# Shaping a nanobody against a bacterial DUF2147 protein

The starting design is a 119-residue nanobody, modelled against a strand-and-loop surface of a bacterial DUF2147 domain-containing protein.

Target: MSVVATMPALGAGAGNIVGKWKTIDDETGEPKSIVAIYEQNGKYFGRVESLFRTPDQDQDPVCDQCAEDDPRRNQKVRGMEIIQNMAFTGERWEGGTILDPANGKIYKCEIWLENGDLKVRGYIFFLFRTQTWYQES

Starting nanobody: EVQLQESGGGLVQAGGSLRLSCAASGRTFSLASVGWFRQAPGKEREFVAEIDLDEGDTYYADSVKGRFTISRDNAKNTVYLQMNSLKPEDTAVYYCAALGGGSSMELYWGQGTQVTVSS

Modelled complex:
Amino acid sequence: MSVVATMPALGAGAGNIVGKWKTIDDETGEPKSIVAIYEQNGKYFGRVESLFRTPDQDQDPVCDQCAEDDPRRNQKVRGMEIIQNMAFTGERWEGGTILDPANGKIYKCEIWLENGDLKVRGYIFFLFRTQTWYQES
Amino acid sequence: EVQLQESGGGLVQAGGSLRLSCAASGRTFSLASVGWFRQAPGKEREFVAEIDLDEGDTYYADSVKGRFTISRDNAKNTVYLQMNSLKPEDTAVYYCAALGGGSSMELYWGQGTQVTVSS
């Protein structure tokens, strides 16, 4: 059990990604979810803690597009572990994956800190997309 | 949905130049990156070049650095691959690929365009 650090976030390669992060919908610019990142046995994981849904959206979605052999299939997105097995390499967290529960696809993942913000990069082959998640307060 | 259409392939002599185009249509405002891949007969598809549509950063395979340039024209929803100093080993089918953003990361492929470099 880690005690949350009280110091402000430092530059790349100095911080700790454990904590709660607000994710942003890239199309609308609005908050999409709160993801809690935690450590277990030297690896880092992320769980969807809450979702920001408009009244016309499914308020309690499941991952119905997850693969048949994925234990997350048809499980509720709220509470789901979408980031798995990330390892700190001295500068970045790598070697793990991120699941997109909307399409059920799993991407190789790279995570780092920039000026207190969390950068989350997903890969397909060599193509990638980087999102910025913001510290929840 | 995004559809990708490559064009500009053809036969060219070694040392020559060719410009490939990848025209995107559909929900193109959500694209995060566009890249070029190539596949020679009997080989696996390999990365050639990529442009990050958010920041404009470009990336290249070592085998093409200094010879190939990826660029974009946002007004035409088109990404280009300028290929200079072509070599016979550049002969391949070239594929455009795009990675979408928004609610999910979808990978879209074009149908490919043949580039043949003769000695």
């Amino acid at each position: 059990m880690s005690v949350v650090a009280t110091m402000p976030a430092l530059g790349a390669g100095a911080g700790n990604i454990v904590g709660k992060w607000k994710t942003i919908d890239d199309e609308t610019g609005e908050p999409k979810s709160i993801v809690a990142i935690y450590e277990q046995n030297g690896k880092y994981f992320g769980r969807v803690e809450s979702l920001f849904r408009t009244p016309d959206q499914d308020q309690d979605p499941v991952c119905d597009q997850c693969a048949e052999d994925d234990p997350r299939r048809n499980q509720k997105v709220r509470g789901m572990e979408i980031i798995q097995n990330m390892a700190f390499t001295g500068e970045r967290w790598e070697g793990g994956t991120i699941l997109d529960p909307a399409n059920g696809k799993i991407y190789k993942c790279e995570i780092w800190l920039e000026n207190g913000d969390l950068k989350v990069r997903g890969y397909i082959f060599f193509l990638f997309r980087t999102q910025t998640w913001y510290q929840e307060s | 949905e995004v559809q990708l259409q490559e064009s500009g392939g053809g036969l060219v002599q070694a040392g020559g130049s060719l410009r490939l185009s990848c025209a995107a249509s559909g929900r193109t405002f959500s694209l995060a990156s566009v890249g070029w891949f190539r596949q020679a007969p009997g080989k696996e598809r390999e990365f050639v070049a990529e442009i990050d549509l958010d920041e404009g950063d470009t990336y290249y395979a070592d085998s093409v650095k200094g010879r190939f340039t990826i660029s974009r024209d946002n007004a035409k929803n088109t990404v280009y691959l300028q290929m200079n100093s072509l070599k016979p080993e550049d002969t391949a089918v070239y594929y455009c690929a795009a990675l979408g953003g928004g609610s999910s990361m979808e990978l879209y492929w074009g149908q490919g365009t043949q580039v043949t470099v003769s000695s």

Numbering is sequential along each chain, without antibody conventions. The nanobody's CDRs and framework residues Phe37 and Phe47 lie against a hydrophobic target stretch, Ile124 through Phe128. CDR1 and CDR3 also reach the target's Glu27 and Arg129. All structures and binding effects here come from computation, not experiment.

Each mutant is built on the current lead, the best design so far, and compared with it. Swaps are always in the nanobody.

## F29Y/L99M/G102E

In CDR1, Phe29 has no steady contact. In CDR3, Leu99 rests against target Ile124, Leu127 and Phe128, and Gly102 grazes target Glu27 and Arg129. Briefly: what does F29Y/L99M/G102E do to binding?

Prediction: It impairs it. The mutant has no reliable pose, and no single swap can be blamed.

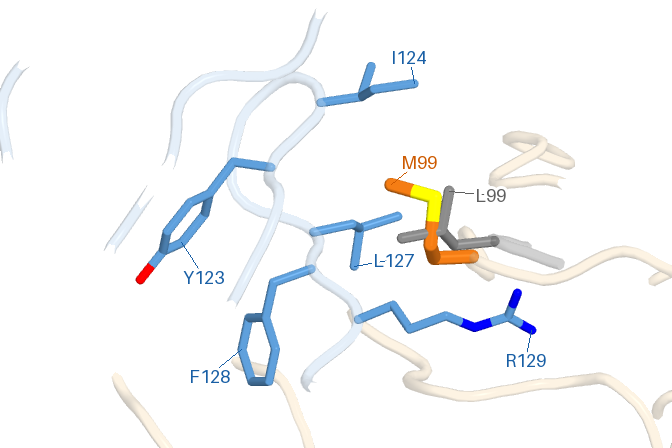
L99M near target Ile124, Leu127 and Phe128, with the old side chain gray, the new one orange and target residues blue. These views use one predicted model apiece and draw its polar contacts as dashes; only those that persist from model to model count as bonds in the text.

## S33L

Ser33 in CDR1 hydrogen-bonds to the backbone of target Phe128. Is binding increased, decreased or unchanged by S33L?

Prediction: Decreased, with no dependable pose. Leucine adds bulk and has no hydroxyl, and either could matter.

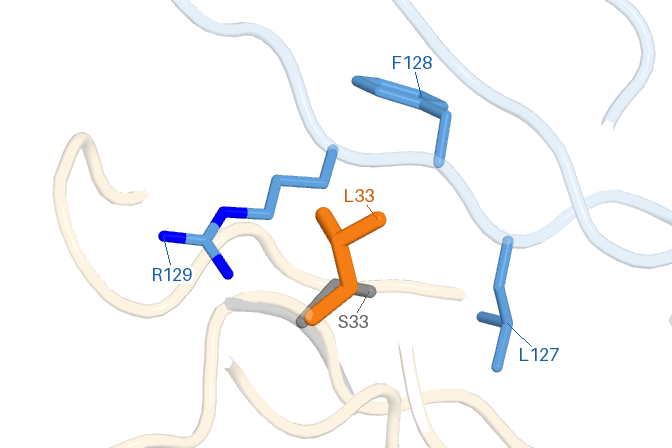
S33L laid onto the earlier design's pose, beside target Leu127, Phe128 and Arg129.

## G35L/G101E/G102N

Gly35 in CDR1 brushes target Leu127. In CDR3, Gly101's backbone hydrogen-bonds to target Arg129, with Gly102 close by. Does G35L/G101E/G102N hold onto the target as well as before?

Prediction: No, it holds on less well and finds no convincing placement. Replacing these glycines may crowd the interface or restrict the loop.

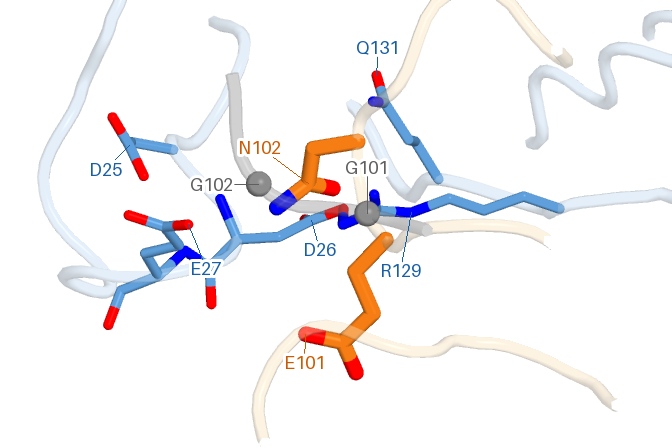
G101E/G102N laid onto the earlier design's pose, near target Asp26, Glu27 and Arg129.

## E50L

Glu50 in CDR2 lies against target Leu127 and Phe128 and hydrogen-bonds to the latter's backbone. Does E50L lose affinity?

Prediction: No, it gains affinity and becomes the current lead. Leu50 keeps both neighbors without the hydrogen bond. Burying leucine in this oily patch probably costs less than burying a charge.

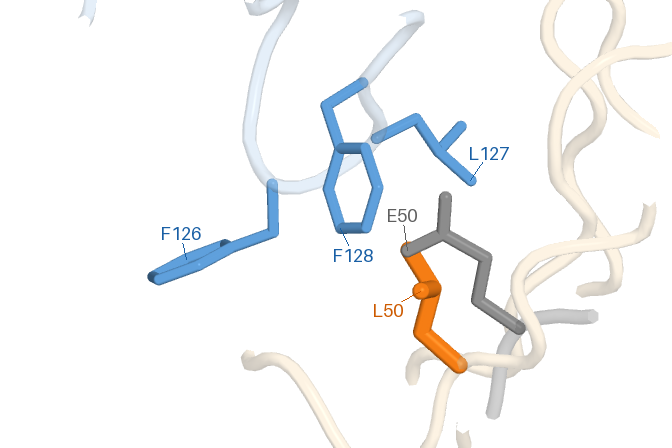
E50L beside target Phe126, Leu127 and Phe128.

## S103Q

The backbone of Ser103 in CDR3 hydrogen-bonds to target Glu27. Does S103Q improve recognition?

Prediction: No, recognition is about the same, so the lead stays. Gln103 only skims target Asp25, Lys32, Asp100 and Ala102. Nanobody Arg27 regains a starting salt bridge to target Glu27, perhaps offsetting the lost bond.

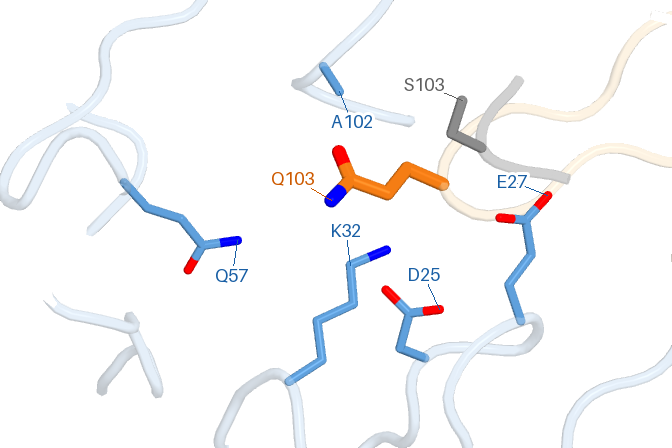
S103Q near target Asp25, Glu27, Lys32 and Ala102.

## G101S

In the current lead, Gly101 only grazes target Arg129. What does G101S do to binding?

Prediction: Essentially nothing, and the swap is not kept. Ser101 lightly touches target Asp26 and Arg129, so a small side chain seems tolerable here.

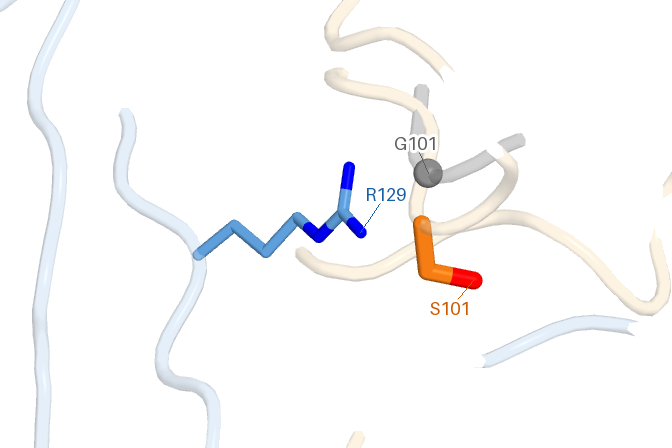
G101S beside target Arg129.

## S30Y/M105L

Ser30 in CDR1 has no steady partner, while Met105 in CDR3 nestles among target Tyr107, Gly122, Ile124 and Arg129. Is binding increased, decreased or unchanged by S30Y/M105L?

Prediction: Increased, and both swaps carry forward. Tyr30 leans on target Glu27, and Arg27's salt bridge returns. Leu105 stays against target Tyr107 and Arg129, and its backbone hydrogen-bonds to target Asn103 and Tyr107. Either swap could be responsible.

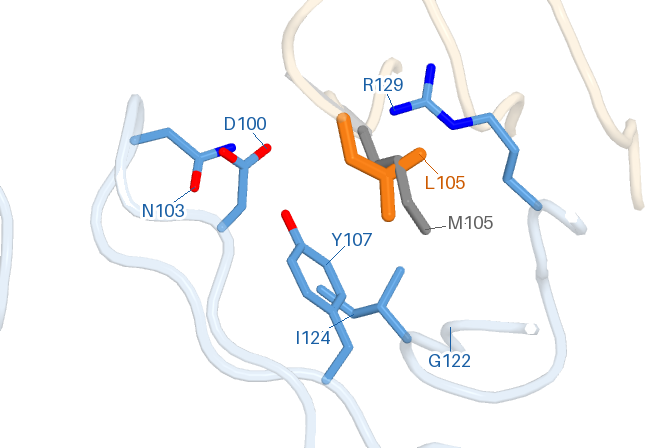
M105L among target Asn103, Tyr107, Gly122, Ile124 and Arg129.

## L107F

Leu107 in CDR3 sits against target Ile124 and Phe125. Does L107F hold on as well as before?

Prediction: No, it holds on far less well, with no trustworthy pose. Phenylalanine is also hydrophobic, so the problem is probably its size or shape.

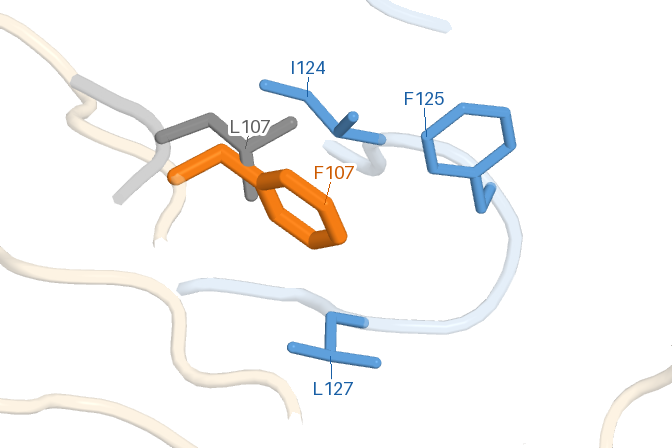
L107F beside target Ile124, Phe125 and Leu127.

## Y30L/L50E

Tyr30 touches target Glu27, and Leu50 touches target Leu127 and Phe128. Does Y30L/L50E lose affinity?

Prediction: Yes, affinity is lost, although both positions keep their neighbors. Returning a charge to the hydrophobic patch is a likely cause, given E50L, but Leu30 may contribute.

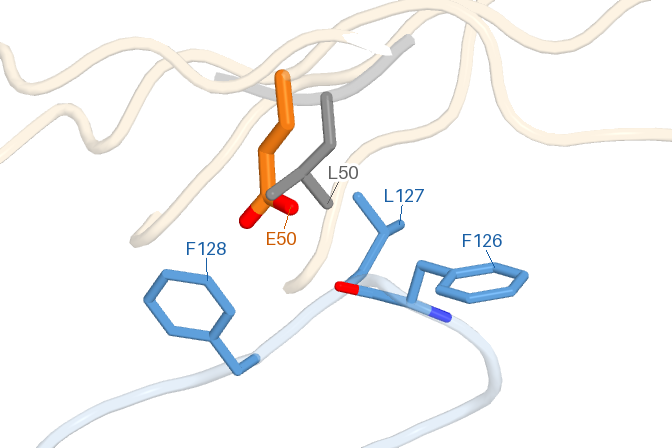
L50E beside target Phe126, Leu127 and Phe128.

## S33T

Ser33 still hydrogen-bonds to the backbone of target Phe128. Does S33T improve recognition?

Prediction: Yes, recognition improves, and this becomes the current lead. Thr33 keeps the bond and also presses against Phe128, plausibly through its extra methyl group.

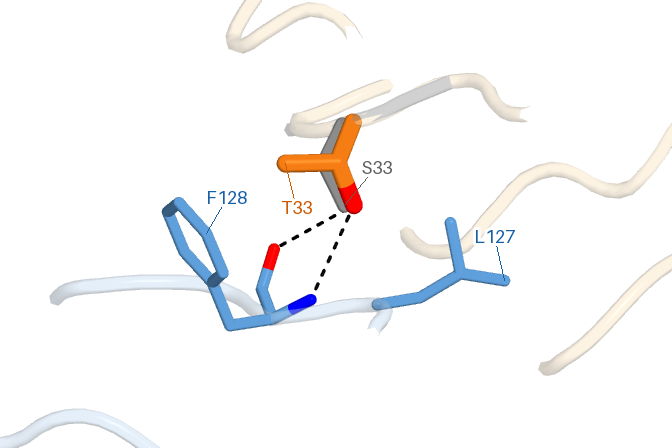
S33T beside target Leu127 and Phe128.

## L107F with Thr33 present

Leu107 still meets target Ile124 and Phe125. What does L107F do to binding in this background?

Prediction: It greatly impairs it. Phe107 reaches target Leu127 too, and Leu99 gains contact with target Arg129. However, Tyr30 leaves target Glu27, and Ser103 loses hydrogen bonds to target Asp25 and Glu27. The larger ring may shift the nanobody away from that acidic loop.

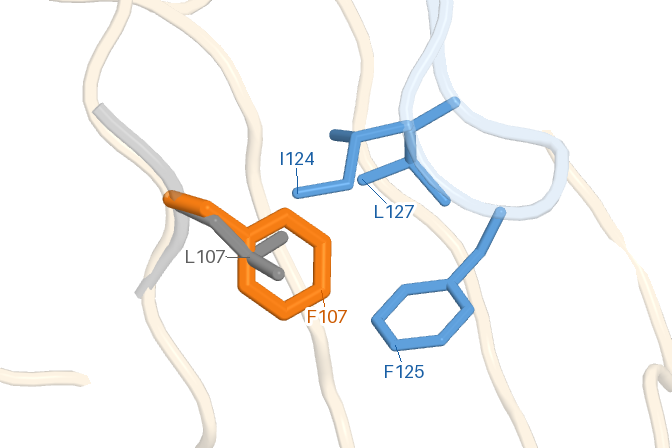
L107F near target Ile124, Phe125 and Leu127.

## T33A

Thr33 supplies both a hydrogen bond and close contact with target Phe128. Is binding increased, decreased or unchanged by T33A?

Prediction: Sharply decreased, with no reliable pose. Alanine is small enough to fit, which suggests that the hydroxyl matters.

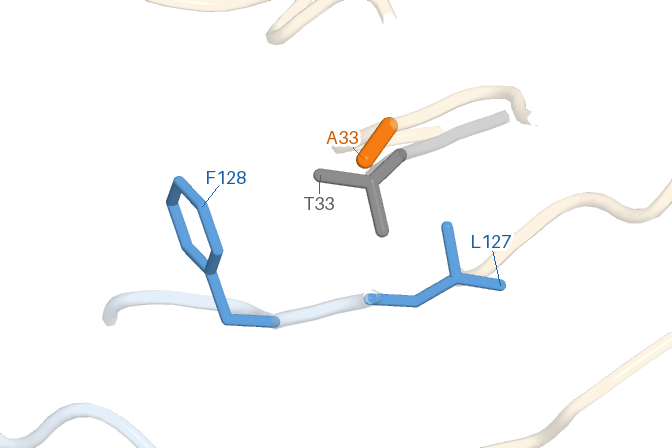
T33A beside target Leu127 and Phe128.

## S104H

Ser104 in CDR3 hydrogen-bonds to target Asp100 and Asn103. Does S104H hold on as well as before?

Prediction: Yes, about as well, and the lead stays. His104 keeps the Asp100 bond and rests on target Ala102, while Leu105 loses backbone bonds to target Asp100 and Asn103. Gains and losses apparently cancel.

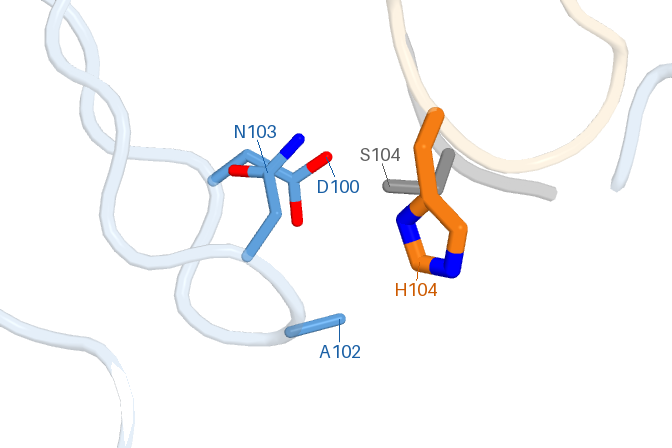
S104H near target Asp100, Ala102 and Asn103.

## Y59Q/G100S/S104H

Tyr59 in CDR2 lies against target Phe128. In CDR3, Gly100 has no steady contact, and Ser104 bonds to target Asp100 and Asn103. Does Y59Q/G100S/S104H lose affinity?

Prediction: No, it gains affinity, and all three swaps join the current lead. Gln59 only brushes Phe128, Ser100 has no steady partner, and His104 bonds to target Asp100. Leu105 loses its backbone bonds but meets target Gly122, while Thr33 reaches target Leu127 and Leu50 reaches target Phe126.

The nanobody may be settling more snugly. S104H alone is neutral, so the gain probably needs at least one of the other swaps.

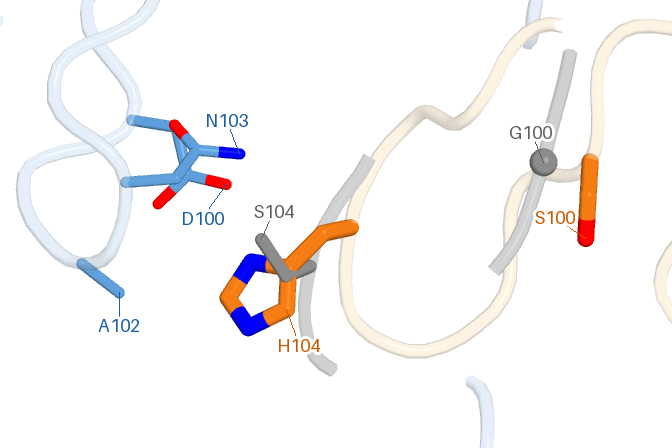
S104H and G100S near target Asp100, Ala102 and Asn103.

## T33D

Thr33 now touches target Leu127 and Phe128 and keeps its bond to the Phe128 backbone. Does T33D improve recognition?

Prediction: No, recognition is far worse, with no credible placement. Aspartate ordinarily cannot donate a hydrogen bond as a hydroxyl can, and its charge probably suits these hydrophobic neighbors poorly.

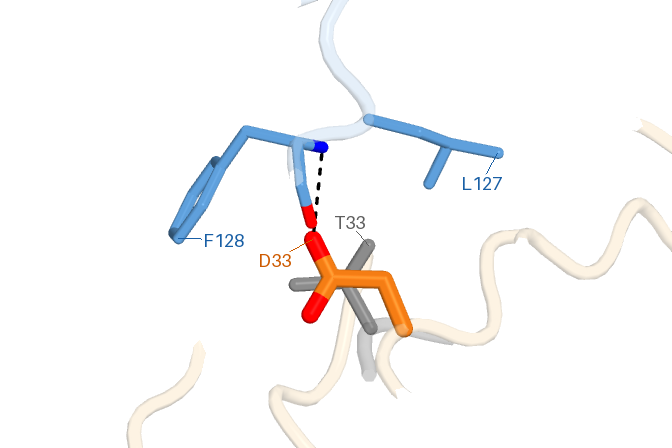
T33D beside target Leu127 and Phe128.

## G101S/S103G

Gly101's backbone now bonds to target Arg129, and Ser103 bonds to target Asp25 and Glu27. What does G101S/S103G do to binding?

Prediction: It severely impairs it. Ser101 keeps the Arg129 bond, and Gly103's backbone bonds to target Glu27 and Arg129, but the serine side-chain bonds at 103 vanish. So do Arg27's salt bridge, Thr33's contact with target Leu127 and Gly102's backbone bond to Arg129.

Losing Ser103's hydroxyl is a plausible cause, though uncertain: G101S and S103Q are each neutral in an earlier background.

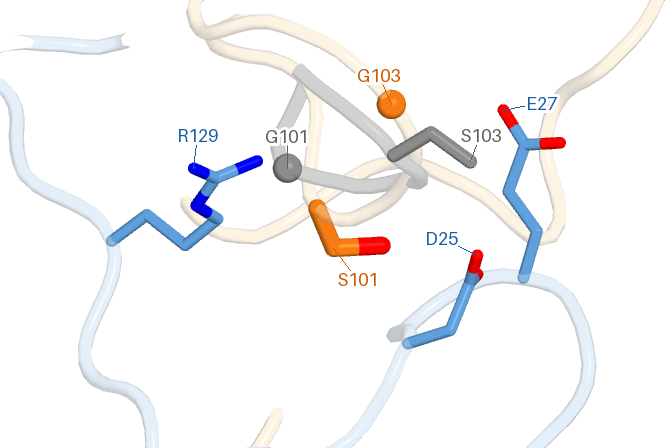
S103G and G101S near target Asp25, Glu27 and Arg129.

## T33L

Thr33 lies against target Leu127 and Phe128, hydrogen-bonded to the latter's backbone. Is binding increased, decreased or unchanged by T33L?

Prediction: Greatly decreased, without a dependable pose. As with S33L, a larger hydrophobic group apparently cannot replace a compact side chain bearing a hydroxyl.

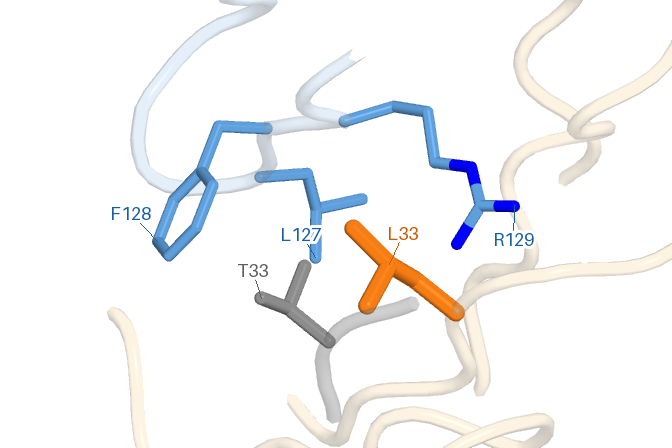
T33L beside target Leu127, Phe128 and Arg129.

## G101T

Gly101 hydrogen-bonds through its backbone to target Arg129. Does G101T hold on as well as before?

Prediction: No, it holds on much less well. Thr101 touches Arg129 but loses the bond. Serine can keep that bond, so threonine's branching may distort the loop.

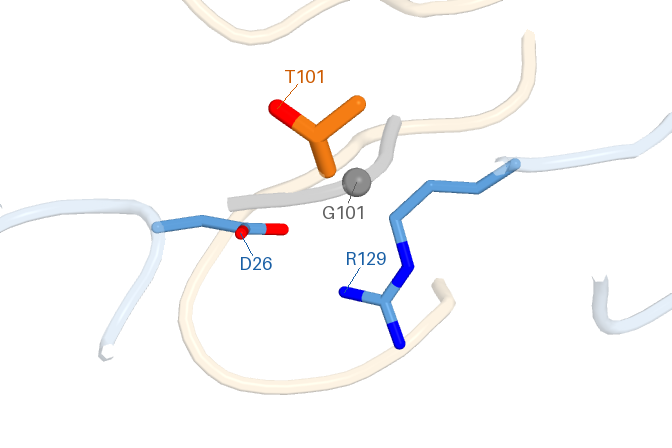
G101T near target Asp26 and Arg129.

## What this target wants

The best design is the Y59Q/G100S/S104H mutant, which also carries S30Y, S33T, E50L and M105L. It has a confidently modelled interface and is predicted to bind far better than the start.

Final nanobody: EVQLQESGGGLVQAGGSLRLSCAASGRTFYLATVGWFRQAPGKEREFVALIDLDEGDTQYADSVKGRFTISRDNAKNTVYLQMNSLKPEDTAVYYCAALSGGSHLELYWGQGTQVTVSS

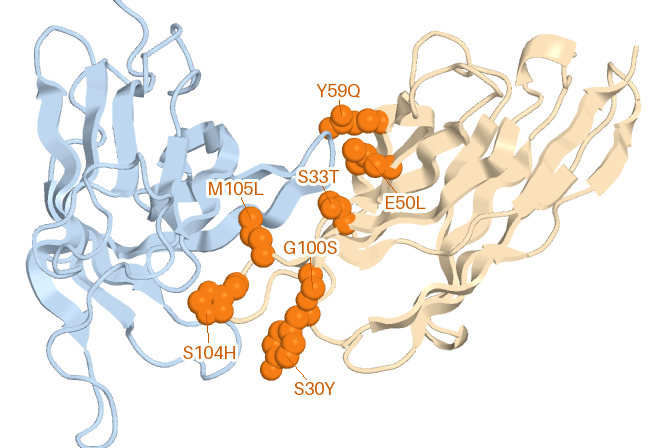
The whole final complex, with the target pale blue, the nanobody pale orange and side chains that differ from the start as orange spheres.

The predictions favor hydrophobic cover for the target's Ile124 through Phe128, supplied by nanobody Phe37, Phe47, Leu50, Leu99, Leu107 and Trp109. Beside these, position 33 needs a small hydroxyl-bearing side chain, preferably threonine, to bond to the target's Phe128 backbone.

Around that core, the favored design is more polar. Its Arg27, Tyr30 and Ser103 engage target Glu27, with Ser103 also reaching target Asp25. The backbones of Gly101 and Gly102 hold target Arg129, His104 bonds to target Asp100, and Leu105 rests against target Tyr107, Gly122 and Arg129. Several of these roles are inferred from contacts or combined swaps.

The predictions disfavor glutamate at nanobody position 50, alanine, aspartate or leucine at 33, threonine at 101 and phenylalanine at 107. Extra bulk appears to help only where the surrounding contacts survive it.